Let us begin with the starting design, an 81-residue minibinder modelled against a Secernin-2-like protein from Bilateria.

The target: MYFESCDTFVVFPPQTENNKVIFGKNSDRRAGEVQEVVYIPRTKYDTKSKVECTFIEVDQVSQTNAVILSKPSWMWGAEMGANEHGVVVGNEAVFTKVKEDDDGQERLLGMDLLRLSLERANSAEHAVNVITDLLETYGQGGPCEERVDAIEYHNSFLIADVNEAWILETAGRLWAAERVVSGFRNISNCLSIETKIDAKCENLLDQAKRRGLWDGTQPFNFSQVFTEEVER

The starting binder: MMEDVIIELSDDDDDDDDDDDGTIRVIFDFRRGGRRHTLIAGLSRDGTLTITLYDDDGDDVATVDVDDERVPVIRFPYRQR

Predicted complex (target, then binder):
């Protein structure tokens, strides 16, 4: 069992030419996996429709955005993509100390959350809200590879539009987010949000304390509190 | 086979590009048979998808315009046998 090391990054003007925002991801997936580039057009749905994600159904919205996705063929979700509103999202695996949903039960994959956000959001901040609402409602979990021995991990996201980017990092159903409006920012396979937390789930600090991960006396540092080191 | 993906986002009012047919351009660099290829997918504001494949020399070898009624799938198998 092994992981591929990946980076997702964003760069804003003036570090870029021609006043463009550049968003990039590299991936080195295992030999034998099939990667697809797919276009999914804007689609309308009846009230109370459901969408079948990789493992579970969730409520569908009345209209989805057109999206371009780069995804493994076996799953519904995607590792990165963009939508018609100029929202882009990339996903990375992270390892955290929050374990109660690591029970083998199938939930939303990070890559499912990525696709759902692109299909529903019209801005980077809106995409953060789509992901966090779904995460709190349905949780995350399930195998992220076709192999029977695939391990489970939690998820981080780099989310951008022409105006801003957000890093969104999750630990089970808990989350924190950091806003970026200039320069360069990346994510990889480690939690990276420290003390600059521009949005968070309501009970984040309380839950860290109840789990014995933070004693309440030091400045709250998300990565320090929740990171779990794992062998690759 | 390694894959790099670059997405360029621009404001609709960007005035210095001469062939801007949309606000989103997704660029895939990949290798097949030891040769480098670049695939560029552009999504214009009217929802038109254009896909152009370039070879090692930067010459376009195919362009496809796709309407809303088709869902193209382009596969990049890692080390396919």
């Amino acid at each position: 069992m092994y992981f591929e090391s990946c980076d997702t990054f964003v760069v804003f003007p003036p570090q870029t030419e021609n006043n463009k925002v550049i968003f990039g991801k590299n991936s080195d997936r295992r030999a034998g996996e099939v990667q697809e580039v797919v276009y999914i057009p804007r689609t309308k749905y009846d009230t109370k429709s459901k969408v079948e994600c990789t493992f579970i159904e969730v409520d569908q919205v009345s209209q989805t955005n057109a999206v371009i996705l780069s995804k493994p063929s076996w799953m519904w979700g995607a590792e990165m993509g963009a939508n018609e509103h100029g929202v882009v999202v990339g996903n990375e695996a992270v390892f955290t100390k929050v374990k109660e949903d690591d029970d083998g039960q199938e939930r939303l994959l990070g890559m499912d959350l990525l696709r759902l956000s692109l299909e529903r959001a019209n801005s980077a901040e809106h995409a953060v809200n789509v992901i966090t609402d779904l995460l709190e409602t349905y949780g995350q979990g399930g195998p992220c590879e076709e192999r029977v021995d695939a391990i489970e991990y939690h998820n981080s996201f780099l989310i951008a539009d022409v105006n801003e980017a957000w890093i969104l990092e999750t630990a089970g159903r808990l989350w924190a987010a950091e806003r970026v409006v200039s320069g360069f920012r990346n994510i990889s396979n480690c939690l990276s949000i420290e003390t600059k937390i521009d949005a968070k789930c309501e009970n984040l600090l309380d839950q860290a304390k109840r789990r014995g991960l933070w004693d309440g006396t030091q400045p709250f540092n998300f990565s320090q509190v929740f990171t779990e080191e794992v062998e690759r | 086979m390694m894959e790099d993906v670059i997405i360029e986002l621009s404001d609709d009012d960007d005035d210095d590009d001469d062939d801007d047919d949309g606000t989103i351009r997704v660029i895939f660099d990949f290798r097949r048979g030891g040769r480098r290829h670049t695939l560029i997918a552009g999504l214009s504001r009217d929802g038109t998808l254009t896909i152009t494949l370039y070879d090692d020399d930067g010459d376009d070898v195919a362009t496809v315009d796709v309407d809303d009624e088709r869902v193209p799938v382009i596969r990049f198998p890692y080390r396919q046998r």

The binder's first strand lay along target residues V21 to S27, paired through backbone hydrogen bonds. Other strands covered the target's V37, Y39 and I68, and the tail ran beside its Q35 to V37. Every structure and outcome here was computed, with no experiment behind it.

Each trial altered the best design so far, which we will call the template. Mutations always refer to the binder.

## Trial 1: V66Y

V66, on the fifth strand, had no lasting contact with the target. With V66Y, the binder was predicted to bind much as before. The tyrosine reached the target's Y39, but to no evident benefit, and the template stayed.

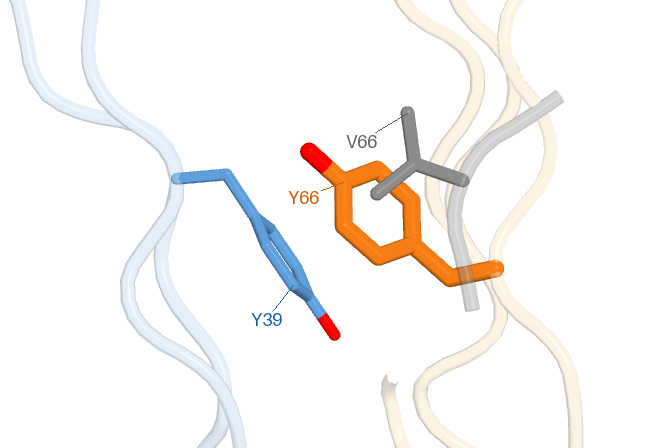
V66Y near Y39, with the old side chain gray, the new one orange and target residues blue. The close-ups each come from a single predicted structure, whose polar contacts are dashed; the text goes by what most predictions agree on, which may be fewer bonds.

## Trial 2: M2T+E3I+D68T+R70G

On the first strand, M2 grazed the target's S27 and D28, and E3 paired with the S27 backbone. D68 made no regular contact, while R70 brushed the target's Y39. This variant was predicted to bind more strongly and became the template.

I3 kept the backbone bond and added packing against the target's Q35. T2 still only grazed, and T68 and G70 stayed clear. Isoleucine suits a strand and may have helped, but no mutation was tested alone.

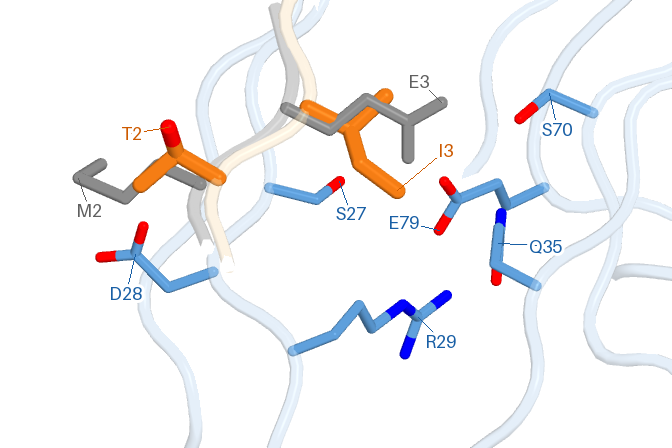
E3I and M2T near the target's S27, D28, R29 and Q35.

## Trial 3: I51F

I51, on the fourth strand, did not reliably reach the target. After I51F, the modelled complex was about as strong as before, so the template stayed. The ring met the target's Y39, again suggesting that an extra contact there was not enough.

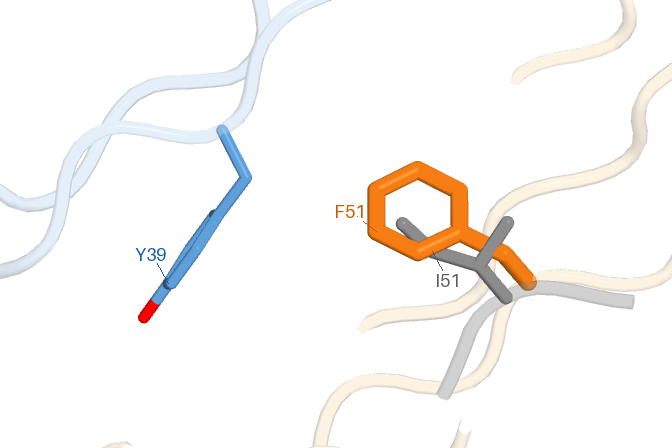
I51F beside the target's Y39.

## Trial 4: V5T+S10I+V26L+P77E

V5 paired with the target's K25 backbone and packed against M80. S10 brushed the target's K20 and V162, V26 grazed I68, and P77 had no stable contact. Versus the template, the variant was predicted to bind worse and was dropped. It could not be placed reliably, so contacts could not tell us which mutation was responsible.

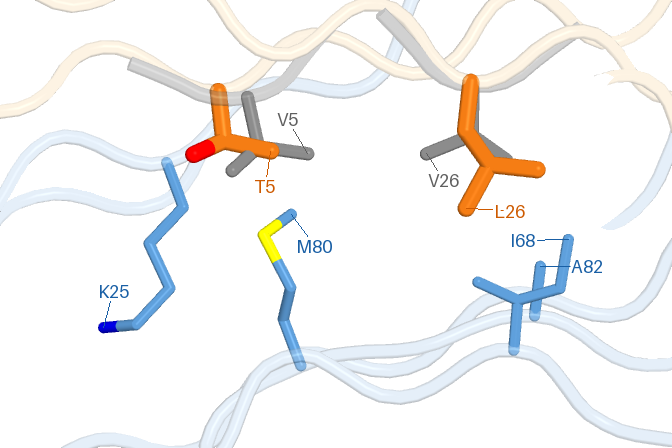
V5T and V26L with the target's K25, I68, M80 and A82.

## Trial 5: V26K+L43S+R45H+L49G

V26 lay lightly against the target's I68, and R45 against R42 and E84. L43 packed against the target's I68 and E84, and L49 against Y39 and I68. With these mutations, the binder was expected to bind far less avidly and was discarded.

No trustworthy arrangement emerged. Removing two leucines and placing a charge near I68 plausibly spoiled a hydrophobic patch.

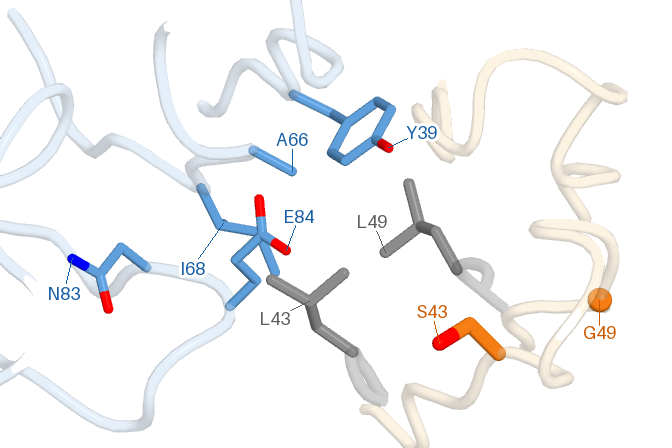
L43S and L49G, laid onto the earlier design's pose, near the target's Y39, I68 and E84.

## Trial 6: D11P+V66Y

D11, in the loop after the first strand, skimmed the target's V162, and V66 by now rested on Y39. The variant was predicted to bind far more strongly and became the template.

P11 packed against the target's N19, Y66 against Y39, and the binder's F30 gained contact with V37. Since V66Y alone had been neutral on an earlier template, proline was the likelier contributor, perhaps by stiffening the loop, though the two could have cooperated.

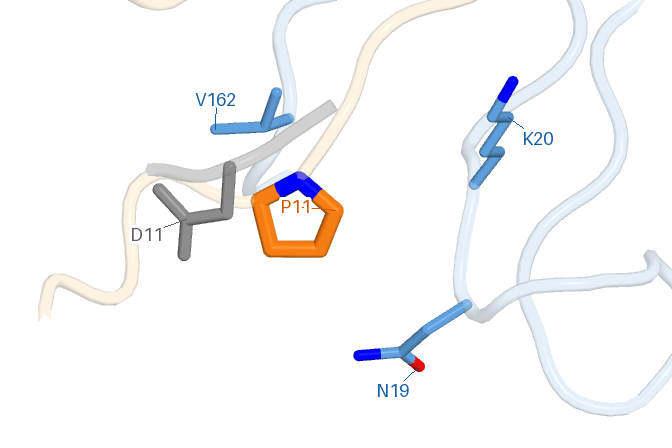
D11P near the target's N19, K20 and V162.

## Trial 7: L49P+E69M

L49 lay against the target's Y39 and I68, while E69 sat in a loop without steady contact. Owing to this pair, the modelled complex weakened greatly, and the template stayed.

The binder shifted. P49 kept Y39 but lost I68, M69 found no partner, and the binder's F30 and Y66 lost their packing. Proline lacks a backbone NH and probably distorted the fourth strand.

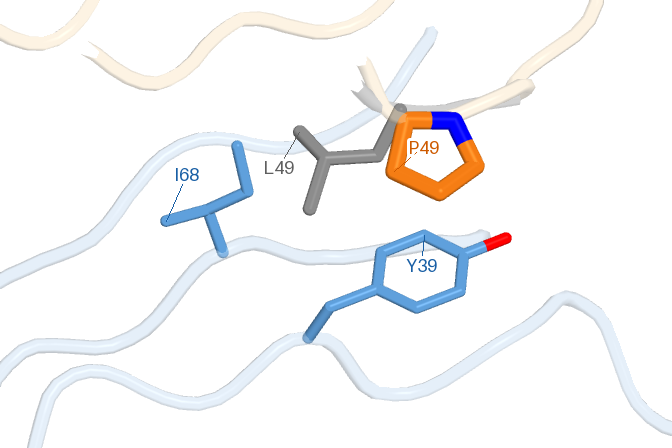
L49P with the target's Y39 and I68.

## Trial 8: I3T+Y66F

I3 paired with the target's S27 and packed against R29 and Q35, while Y66 rested on Y39. Versus the template, the pair was computed to bind worse and was set aside.

T3 kept the backbone bond but lost both packing contacts, whereas F66 still met Y39. The binder's F28 and F30 also lost contacts. The smaller side chain at position 3 seemed the likelier cause, though it was not isolated.

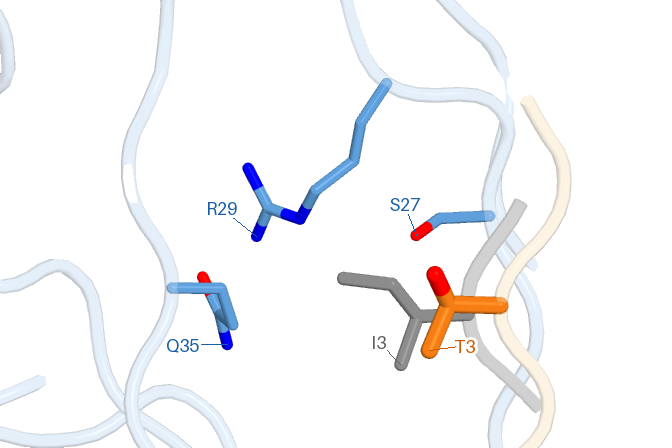
I3T with the target's S27, R29 and Q35.

## Trial 9: L9Y

L9 paired with the target's V21 backbone and nestled among V21, G86, V88 and D161. With L9Y, the binder was predicted to bind far less avidly, and we kept the template. The model found no dependable placement. This pocket was probably too tight for a large ring with a hydroxyl.

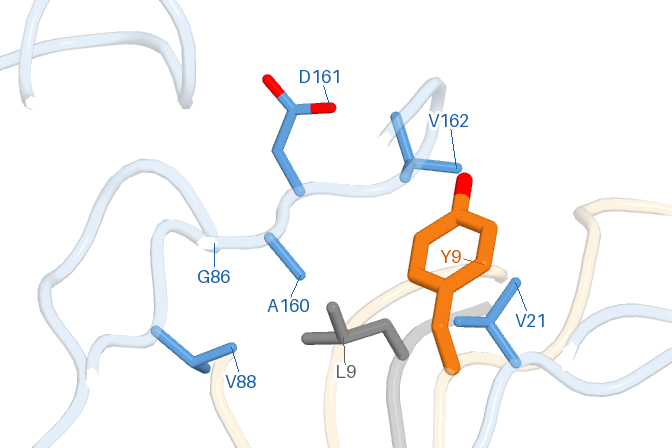
L9Y among the target's V21, G86, V88 and D161.

## Trial 10: V5T+L49A

V5 bonded to the target's K25 backbone and touched M80, while L49 spanned Y39 and I68. The variant was predicted to bind more strongly and became the template.

T5, branched like valine, kept both interactions, and A49 retained only Y39. Elsewhere, the binder's D4 gained a hydrogen bond to the target's N26, F30 reached Q35, and A41 reached I68. Alanine may have let the surfaces settle together while preserving the strand, but the credit remained shared.

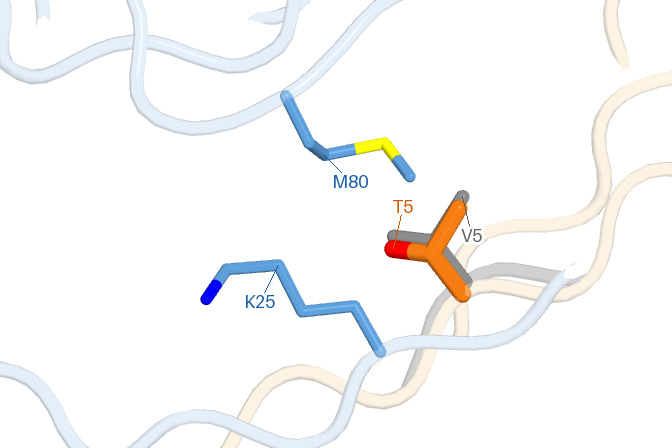
V5T beside the target's K25 and M80.

## Trial 11: M1G

M1 began the first strand with a backbone bond to the target's R29. Owing to M1G, the modelled complex weakened, and the template stayed.

G1 merely brushed the target's S27 to R29, and the new contacts of the binder's D4 and F30 disappeared. Flexible glycine probably let the strand's end fray.

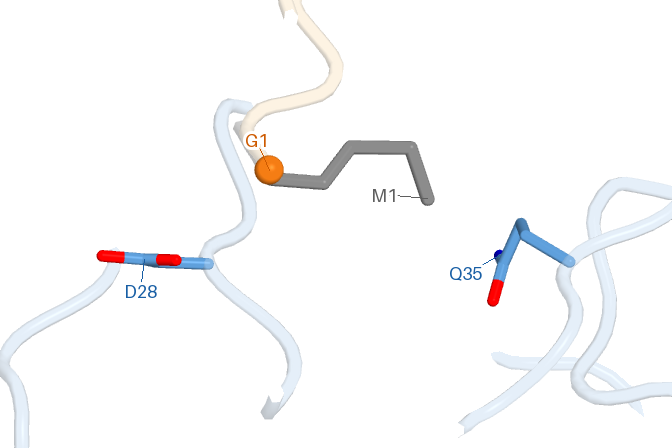
M1G near the target's D28 and Q35.

## Trial 12: D4L+I6A+S10P+A49T

D4 hydrogen-bonded to the target's N26, I6 lightly touched F9 and I22 to G24, S10 grazed K20 and V162, and A49 met Y39. Versus the template, this set was predicted to bind worse and was dropped.

L4 traded the hydrogen bond for packing, A6 lost touch with F9 and I22, and P10 still only grazed. T49 added I68, but the binder's P11, F30 and L43 each lost a contact. Those losses may have outweighed the gains.

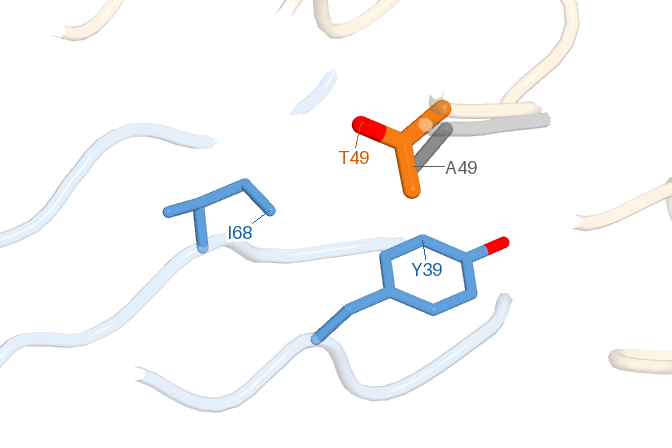
A49T with the target's Y39 and I68.

## Trial 13: V26L

V26, on the second strand, now only skimmed the target's A82. With V26L, the binder was expected to bind more avidly, and this became the template.

The longer leucine packed against the target's I68 as the binder's A41 let go of it, and the binder's I6 settled against I22. Leucine probably filled the hydrophobic space better. Both V5T and V26L had now appeared in improved designs, so trial 4 likely suffered from S10I, P77E or its different background.

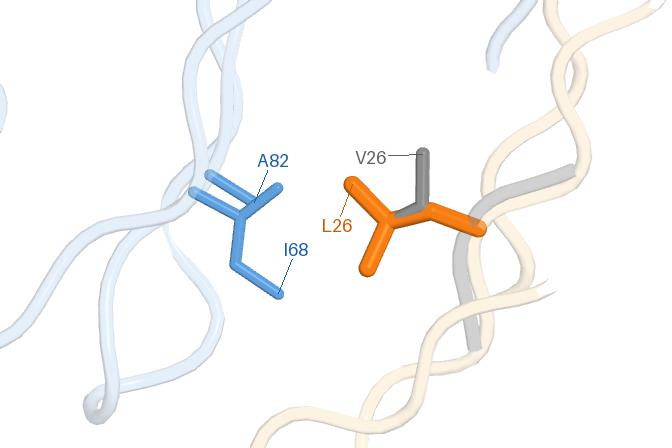
V26L with the target's I68 and A82.

## Trial 14: L9M+I24E+L39N+G47T

L9 filled its pocket by the target's V21 and V88, I24 lay against E84 and G86, L39 touched V37, and the G47 backbone bonded to Y39. The variant was predicted to bind far less strongly and was rejected.

It could not be positioned with confidence. Glutamate beside the target's E84 could have been repelled, and asparagine would cover V37 poorly, but no single cause was established.

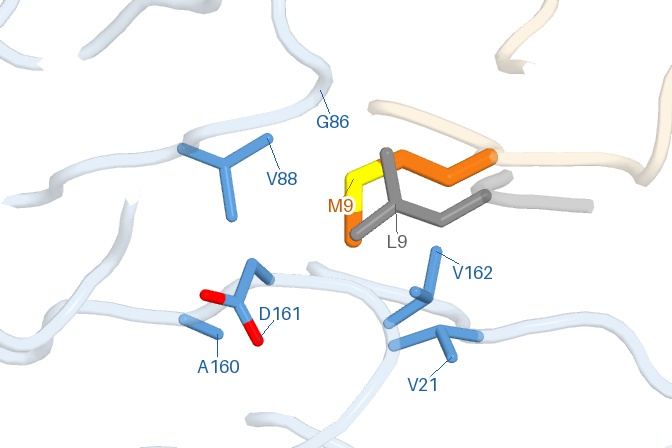
L9M among the target's V21, G86, V88 and D161.

## Trial 15: F28Q+S44Y

F28, on the second strand, covered the target's V37, I68 and S70, while S44 grazed E84. Owing to this pair, the modelled complex weakened, and the template stayed.

Q28 hydrogen-bonded to S70 but gave up the ring's packing, and the binder's F30 lost Q35 and V37. Y44 still only grazed E84. One polar bond was probably a poor exchange for that hydrophobic cover.

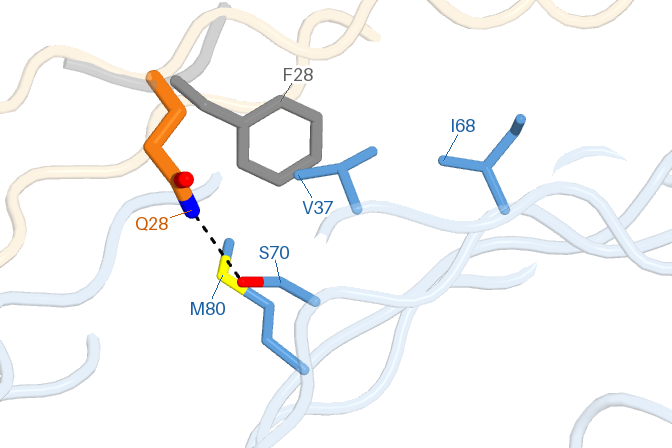
F28Q with the target's V37, I68 and S70.

## What the target wanted

The best design came from trial 13 and carried M2T+E3I+V5T+D11P+V26L+L49A+V66Y+D68T+R70G. It had a confidently modelled interface and was predicted to bind far better than the start.

Its sequence: MTIDTIIELSPDDDDDDDDDDGTIRLIFDFRRGGRRHTLIAGLSRDGTATITLYDDDGDDVATVDYDTEGVPVIRFPYRQR

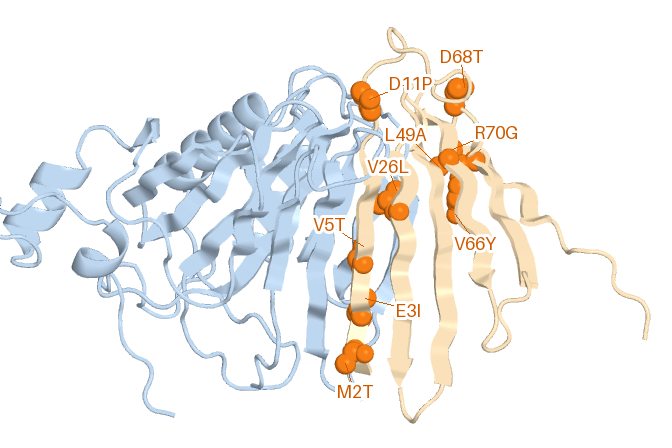
The final complex, with the target pale blue, the binder pale orange and side chains that differ from the start as orange spheres.

The predictions favored a first strand paired with the target's R29, S27, K25, F23 and V21 through binder positions 1, 3, 5, 7 and 9. They preferred methionine to glycine at 1, and the best design had branched side chains at 3, 5 and 7, a snug leucine at 9 and a loop proline at 11.

They also favored hydrophobic cover over the target's V37, Y39 and I68, supplied by the binder's L26, F28, F30, L39, L43 and Y66, with a small alanine at 49. They argued against tyrosine at 9 and, less directly, against proline or glycine at 49 and polar replacements at 24, 26, 28, 39 and 43. Simply adding a ring against the target's Y39 brought no predicted gain.